Nanobody binding to a DUF5678 domain-containing protein

This site on the DUF5678 domain-containing protein posed a mixed chemical problem. Methionines, aromatic rings and other nonpolar groups lay among lysines and glutamates, so a binder had to cover greasy surface while accommodating charges of both signs. All structures and binding effects here are computed estimates that would need experimental confirmation.

Target: MEKIKMPKAFWEDMKWGEEHYSELVKKYRDQWVAIVNKKVVAAGKSLRNTEIEAERKTNKNKELIPVIFVEGAPSILRC

Starting nanobody: DVQLQASGGGSVQAGGSLRLSCVASQNISSFRLMGWYRQVPGSQRERVALIGKRLIGYAGSVEGRFTISRDNAKNSIYLQMNNLKPEDSAVYYCRADLDRSYWGQGTQVTVSS

A model of the two together, with the target as the first chain:
Amino acid sequence: MEKIKMPKAFWEDMKWGEEHYSELVKKYRDQWVAIVNKKVVAAGKSLRNTEIEAERKTNKNKELIPVIFVEGAPSILRC
Amino acid sequence: DVQLQASGGGSVQAGGSLRLSCVASQNISSFRLMGWYRQVPGSQRERVALIGKRLIGYAGSVEGRFTISRDNAKNSIYLQMNNLKPEDSAVYYCRADLDRSYWGQGTQVTVSS
Repeated sequence: MEKIKMPKAFWEDMKWGEEHYSELVKKYRDQWVAIVNKKVVAAGKSLRNTEIEAERKTNKNKELIPVIFVEGAPSILRC
Repeated sequence: DVQLQASGGGSVQAGGSLRLSCVASQNISSFRLMGWYRQVPGSQRERVALIGKRLIGYAGSVEGRFTISRDNAKNSIYLQMNNLKPEDSAVYYCRADLDRSYWGQGTQVTVSS
């Protein structure tokens, strides 16, 4: 399966998710969130269902929609 | 709790090449997105390259010169850096998924003119 060049919008939505991660944790703790046009368009406990919902709501191919997991409790100490 | 160890940095002359490696403490086959970032002192970390299940992307400043790759059997991603320039000098970090993963120590790349 050949790799597809990441669209600029995908790159920008990933950046938005990283920059707003603290806010995402408050609302979406321990959930997958799909981000399109710098907005959460779908969220849930199931990656597959979140991808499907995001695809249906946006008419974008799910592979071109960034979906990230919002971890409520970050990893512990680096010793 | 994913721990990542970046290595392969060093000093090279401009025009040279380096290959960075990043080994994960866990099986990476389930990770949707992994990537390389870099940071010079006093600046924010810059996203250099991302690789997902089907997607691959590069910062404009490195496109055509750097190649990211993924080897699930070795729990590793790589960054082949060709035609290096002094402005590529930085500490390079790898990251898995967009959670709040720790960045680890990174690996220093120094390119002399």

Numbering is sequential along each chain rather than by an antibody scheme, and every mutation is in the binder. The starting design, which served as the first lead, laid its CDR2 along target Lys3 to Met6 and reached target Glu18 with framework Tyr37 and Arg47 and CDR3 Arg95.

1. The complex with the L50I and R100S variant was predicted to be far weaker than with the starting design. In CDR2, Leu50 had rested against target Met6 and Trp11, while CDR3 Arg100 lay against target Tyr21. The variant could not be placed reliably. Branching nearer the backbone may have spoiled the fit at position 50, but the two mutations could not be separated.

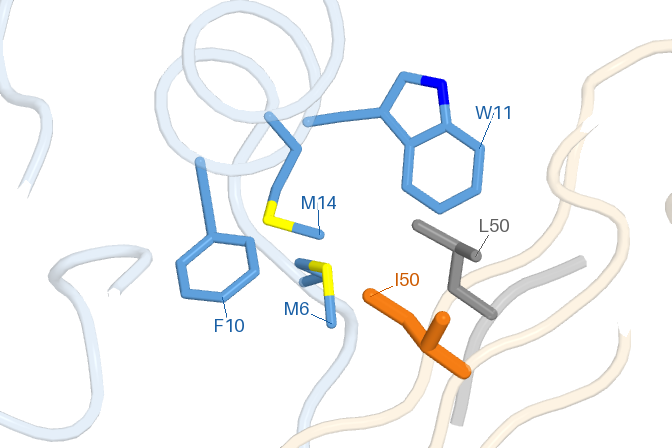
L50I near target Met6, Phe10, Trp11 and Met14, with the old side chain gray, the new one orange and target residues blue. Dashes in these pictures mark polar contacts in a single prediction; only those that persist from model to model count as bonds in the text.

2. Next came S101T in CDR3, which helped predicted binding. Ser101 had made no consistent contact, and threonine only grazed target Phe69 and Glu71. The pose shifted, however: binder Arg100 gained packing against target Phe69 and a salt bridge to Glu71, while binder Leu98 left target Met14. The benefit probably came through this repositioning. The variant became the current lead.

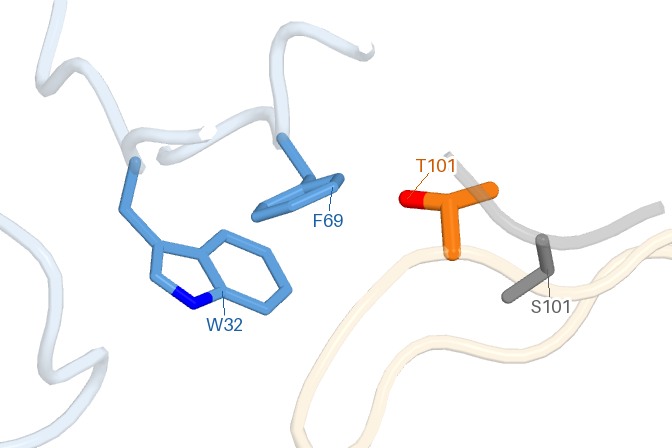
S101T near target Trp32 and Phe69, with the old binder laid onto the new pose.

3. The sequence containing I56P bound more loosely in the model. CDR2 Ile56 had packed against target Lys3 and formed backbone hydrogen bonds with Ile4 and Met6. Proline touched target Lys5 and kept only the Met6 bond, and binder Ile51 and Gly52 lost hold of target Lys3. Proline has no amide hydrogen to donate, which likely disrupted the strand-like pairing.

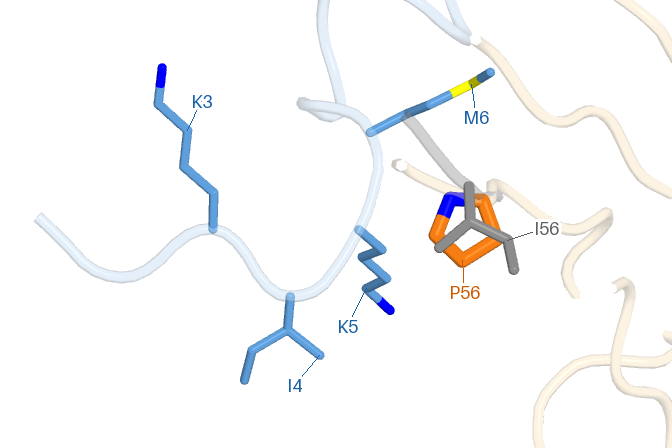
I56P beside target Lys3, Ile4, Lys5 and Met6.

4. L50Q with L55K left the nanobody a much weaker predicted binder, without a dependable pose. Between them, these CDR2 leucines had covered target Ile4, Met6, Phe10, Trp11 and Leu64. Burying an amide and a charge against that nonpolar surface was probably costly, although neither was tested alone.

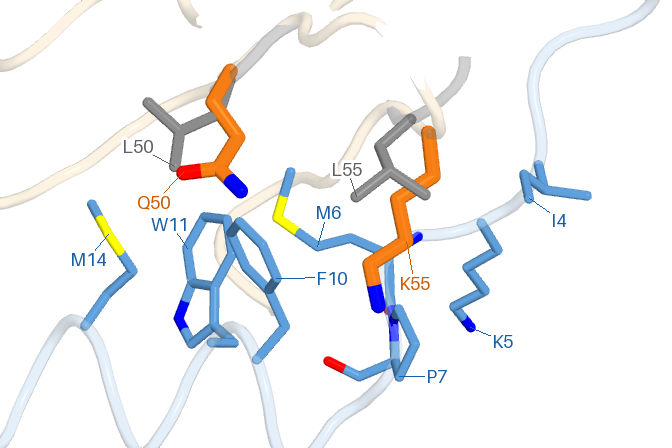
L55K and L50Q near target Ile4, Met6, Phe10 and Trp11, with the variant laid onto the earlier design's pose.

5. The complex with the K53Q and R54T variant was modelled as about as tight as the current lead's, and the lead was kept. In CDR2, Gln53 preserved the backbone hydrogen bond to target Lys3. Thr54 kept the backbone bond to target Ile4, lost the Met1 contact and replaced a salt bridge to target Glu63 with a hydrogen bond. Neither positive charge appeared essential.

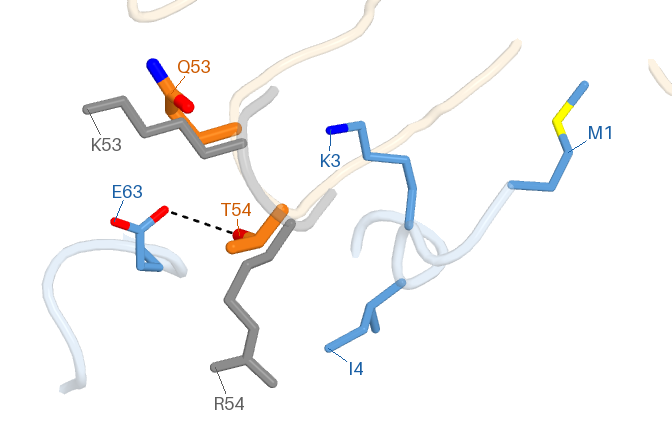
R54T and K53Q with target Met1, Lys3, Ile4 and Glu63.

6. The mutations I51L and R100S together hurt predicted binding. CDR2 Leu51 touched target Lys3 as isoleucine had, but Ser100 lost arginine's contacts with target Phe69 and Glu71. The pose moved, and binder Arg32 traded target Ile65 and Val67 for Trp32. Losing the long, charged side chain was a plausible cause, though it was not isolated.

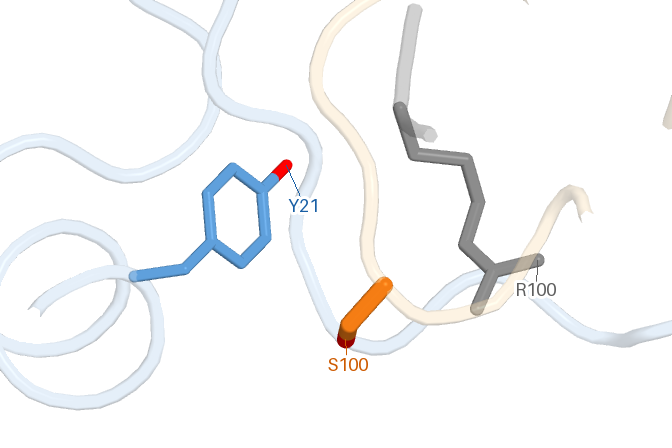
R100S near target Tyr21, with the old binder laid onto the new pose.

7. The sequence containing R32F and Y58I was computed to bind more loosely. CDR1 Arg32 had packed against target Leu47 and Val67, formed a salt bridge with Glu51 and hydrogen-bonded to the Ile65 backbone. Phenylalanine kept only Leu47. CDR2 position 58 merely brushed target Trp11 either way, so the missing polar contacts seemed the likelier explanation.

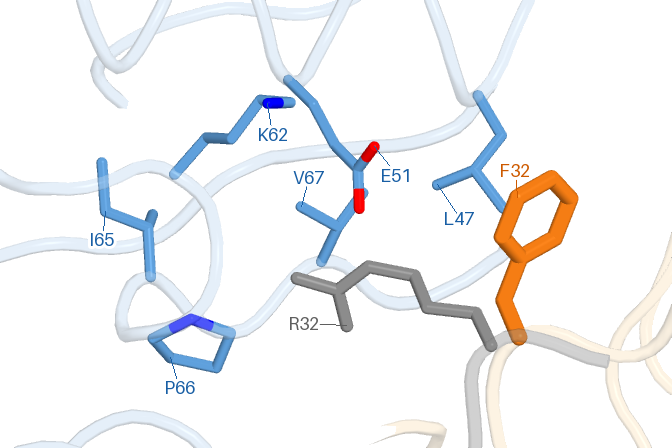
R32F with target Leu47, Glu51, Ile65 and Val67 among the residues drawn.

8. L55F left the nanobody a weaker predicted binder. The ring retained target Ile4, Met6 and Leu64 and reached Pro7 and Glu63, but lost Phe10, while binder Arg54 lost target Met1. This pocket apparently suited leucine's shape better than a larger, flat hydrophobe.

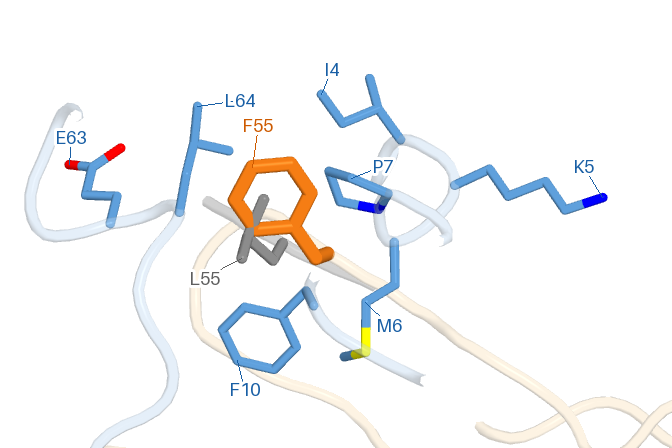
L55F among target Ile4, Met6, Pro7, Phe10, Glu63 and Leu64.

9. The complex with the R54E and A59Y variant was predicted to be looser than the current lead's. Glu54 kept its backbone bond to target Ile4 but put an acid beside target Glu63, where the salt bridge had been. CDR2 Tyr59 packed against target Trp11, which alanine had only grazed, yet binder Arg47 lost its hydrogen bond to that residue's backbone and binder Arg95 its salt bridge to target Glu18. Charge repulsion, crowding or both may have contributed.

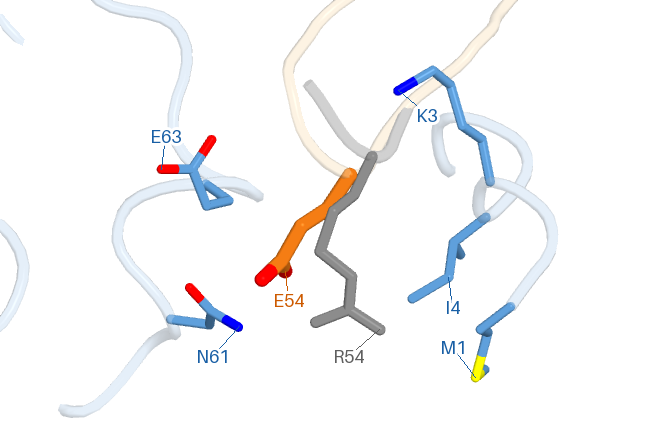
R54E with target Met1, Lys3, Ile4, Asn61 and Glu63.

10. Then came K53D with Y58W, which made little difference to predicted binding and was not carried forward. Asp53 still bonded to target Lys3 through its backbone, which may explain why this position tolerated different charges. Trp58 gained packing against target Lys5, but binder framework Glu63 lost its salt bridge to that lysine, possibly offsetting the gain.

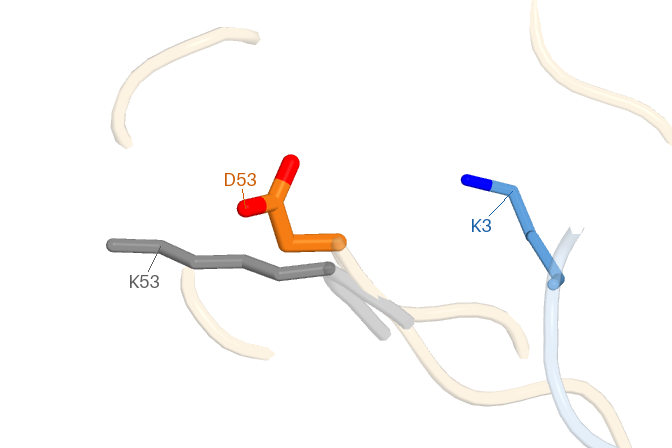
K53D beside target Lys3.

11. The sequence containing S29D and D99G bound more tightly in the model. CDR1 position 29 had no consistent contact before or after, and CDR3 position 99 still only skimmed target Trp32 and Phe69. Elsewhere, binder Arg32 exchanged target Ile65 and Val67 for Trp32, binder Leu55 reached target Pro7, and binder Arg100 packed against target Glu71. Glycine may have let CDR3 settle, but the contacts did not establish a cause. This variant became the current lead.

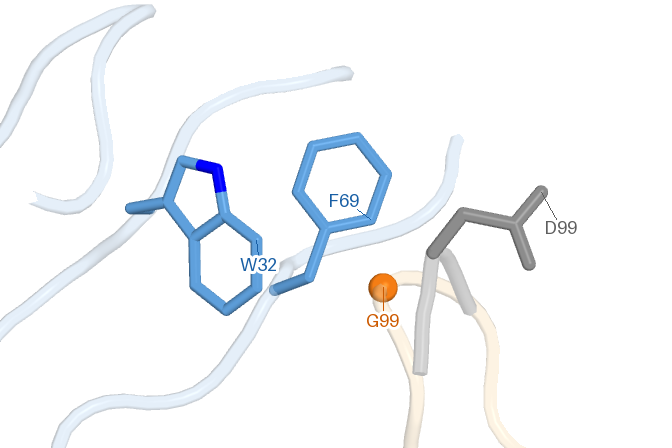
D99G near target Trp32 and Phe69, with the old binder laid onto the new pose.

12. F31M left the nanobody a far weaker predicted binder. Neither side chain at this CDR1 position made steady contact with the target. Neighboring Arg32 moved from target Trp32 back to Ile65 and Val67, but that hardly explained so large a loss. Phe31 may have supported the loop's shape from within the binder.

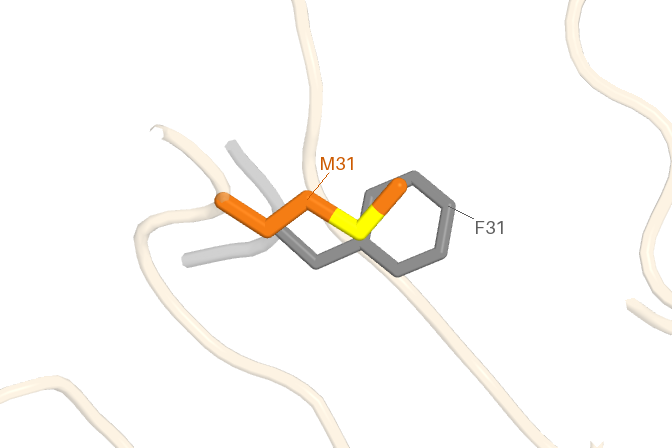
F31M, with no target residue close enough to be drawn.

13. The complex with the I56T and T101V variant was computed to be weaker than the current lead's. Thr56 kept both backbone bonds but no longer packed against target Lys3, which binder Ile51 and Gly52 also released. Val101 lost threonine's light touch on target Glu71. Either the smaller, polar side chain at 56 or the missing hydroxyl at 101 could have mattered.

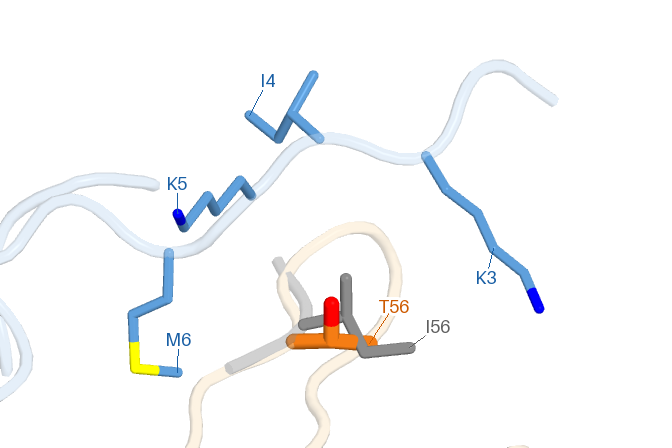
I56T beside target Lys3, Ile4, Lys5 and Met6.

14. The pair S30K and G52T helped predicted binding. CDR1 position 30 stayed clear of the target, and CDR2 Thr52 kept glycine's backbone hydrogen bond to target Lys3. Binder Leu33 gained target Met14 and binder Arg54 regained target Met1, while binder Arg47 lost its bond to the target Trp11 backbone. Threonine may have steadied CDR2, though neither mutation could be credited alone. Both entered the current lead.

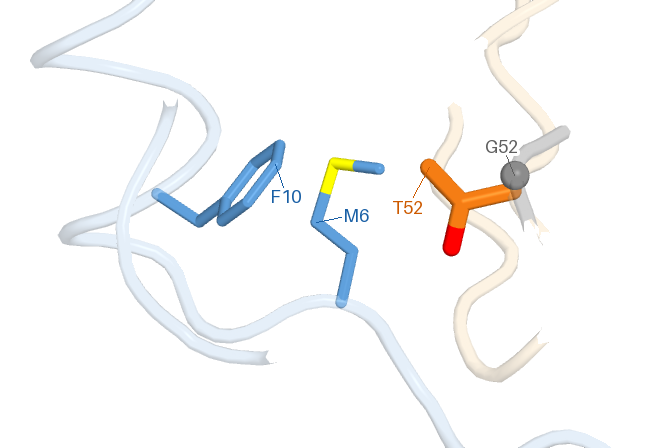
G52T near target Met6 and Phe10.

15. The sequence containing T52Q and I56F was predicted to bind more loosely. Gln52 gave up the bond to target Lys3, reaching instead to Phe10 and the backbone of target Glu63. Phe56 preserved isoleucine's contacts, but binder Ile51 and Lys53 lost target Lys3. The added bulk may have displaced CDR2 from that lysine.

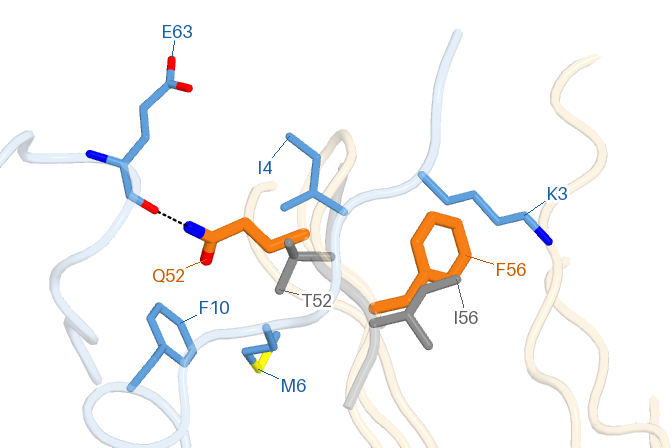
I56F and T52Q with target Lys3, Ile4, Met6, Phe10 and Glu63.

16. I56E with G99Y left the nanobody a weaker predicted binder. Glu56 kept the backbone bonds and packing but formed no salt bridge with target Lys3, and Tyr99 only skimmed target Trp32 and Phe69. Binder Thr52 lost its bond to target Lys3, and binder Arg100 came off target Glu71. Either mutation may have unsettled its loop.

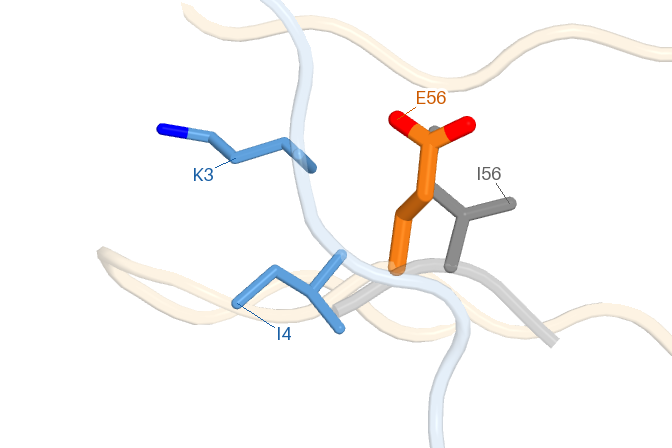
I56E beside target Lys3 and Ile4.

The best design was variant 14, carrying S29D, S30K, G52T, D99G and S101T. It had a confidently modelled interface and was predicted to bind far better than the starting design.

Final nanobody: DVQLQASGGGSVQAGGSLRLSCVASQNIDKFRLMGWYRQVPGSQRERVALITKRLIGYAGSVEGRFTISRDNAKNSIYLQMNNLKPEDSAVYYCRADLGRTYWGQGTQVTVSS

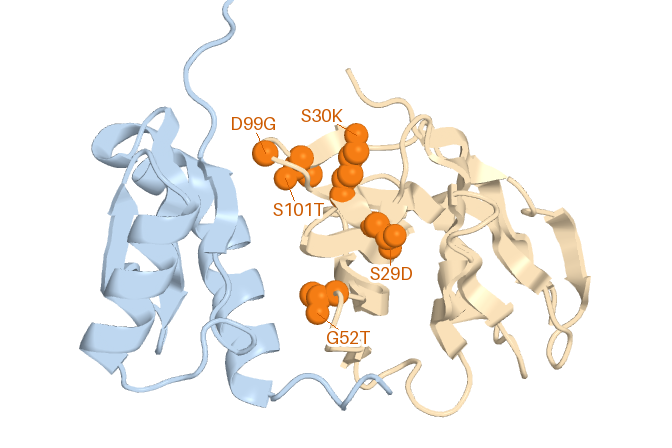
The final complex, with the target pale blue, the binder pale orange and side chains that differ from the start as orange spheres.

The predictions favored a CDR2 that paired its backbone with target Lys3, Ile4 and Met6, with leucines at binder positions 50 and 55 covering the nonpolar patch around target Met6, Phe10 and Trp11. Ile56 was never bettered, although only its change to proline was tested alone. Binder position 53 tolerated varied chemistry, and position 54 accepted arginine or threonine beside target Glu63.

Around this core, the favored design met target acids with arginines: binder Arg32 at Glu51, Arg47 and Arg95 (neither varied) at Glu18, and Arg100 near Glu71. It also kept binder Phe31, with threonine at 52 and 101 and glycine at 99. The predictions argued against proline in the paired backbone, an aromatic ring at 55 and replacing Phe31 with methionine. Less directly, they disfavored polar groups on the nonpolar patch, an acid at 54 and the loss of Arg32 or Arg100.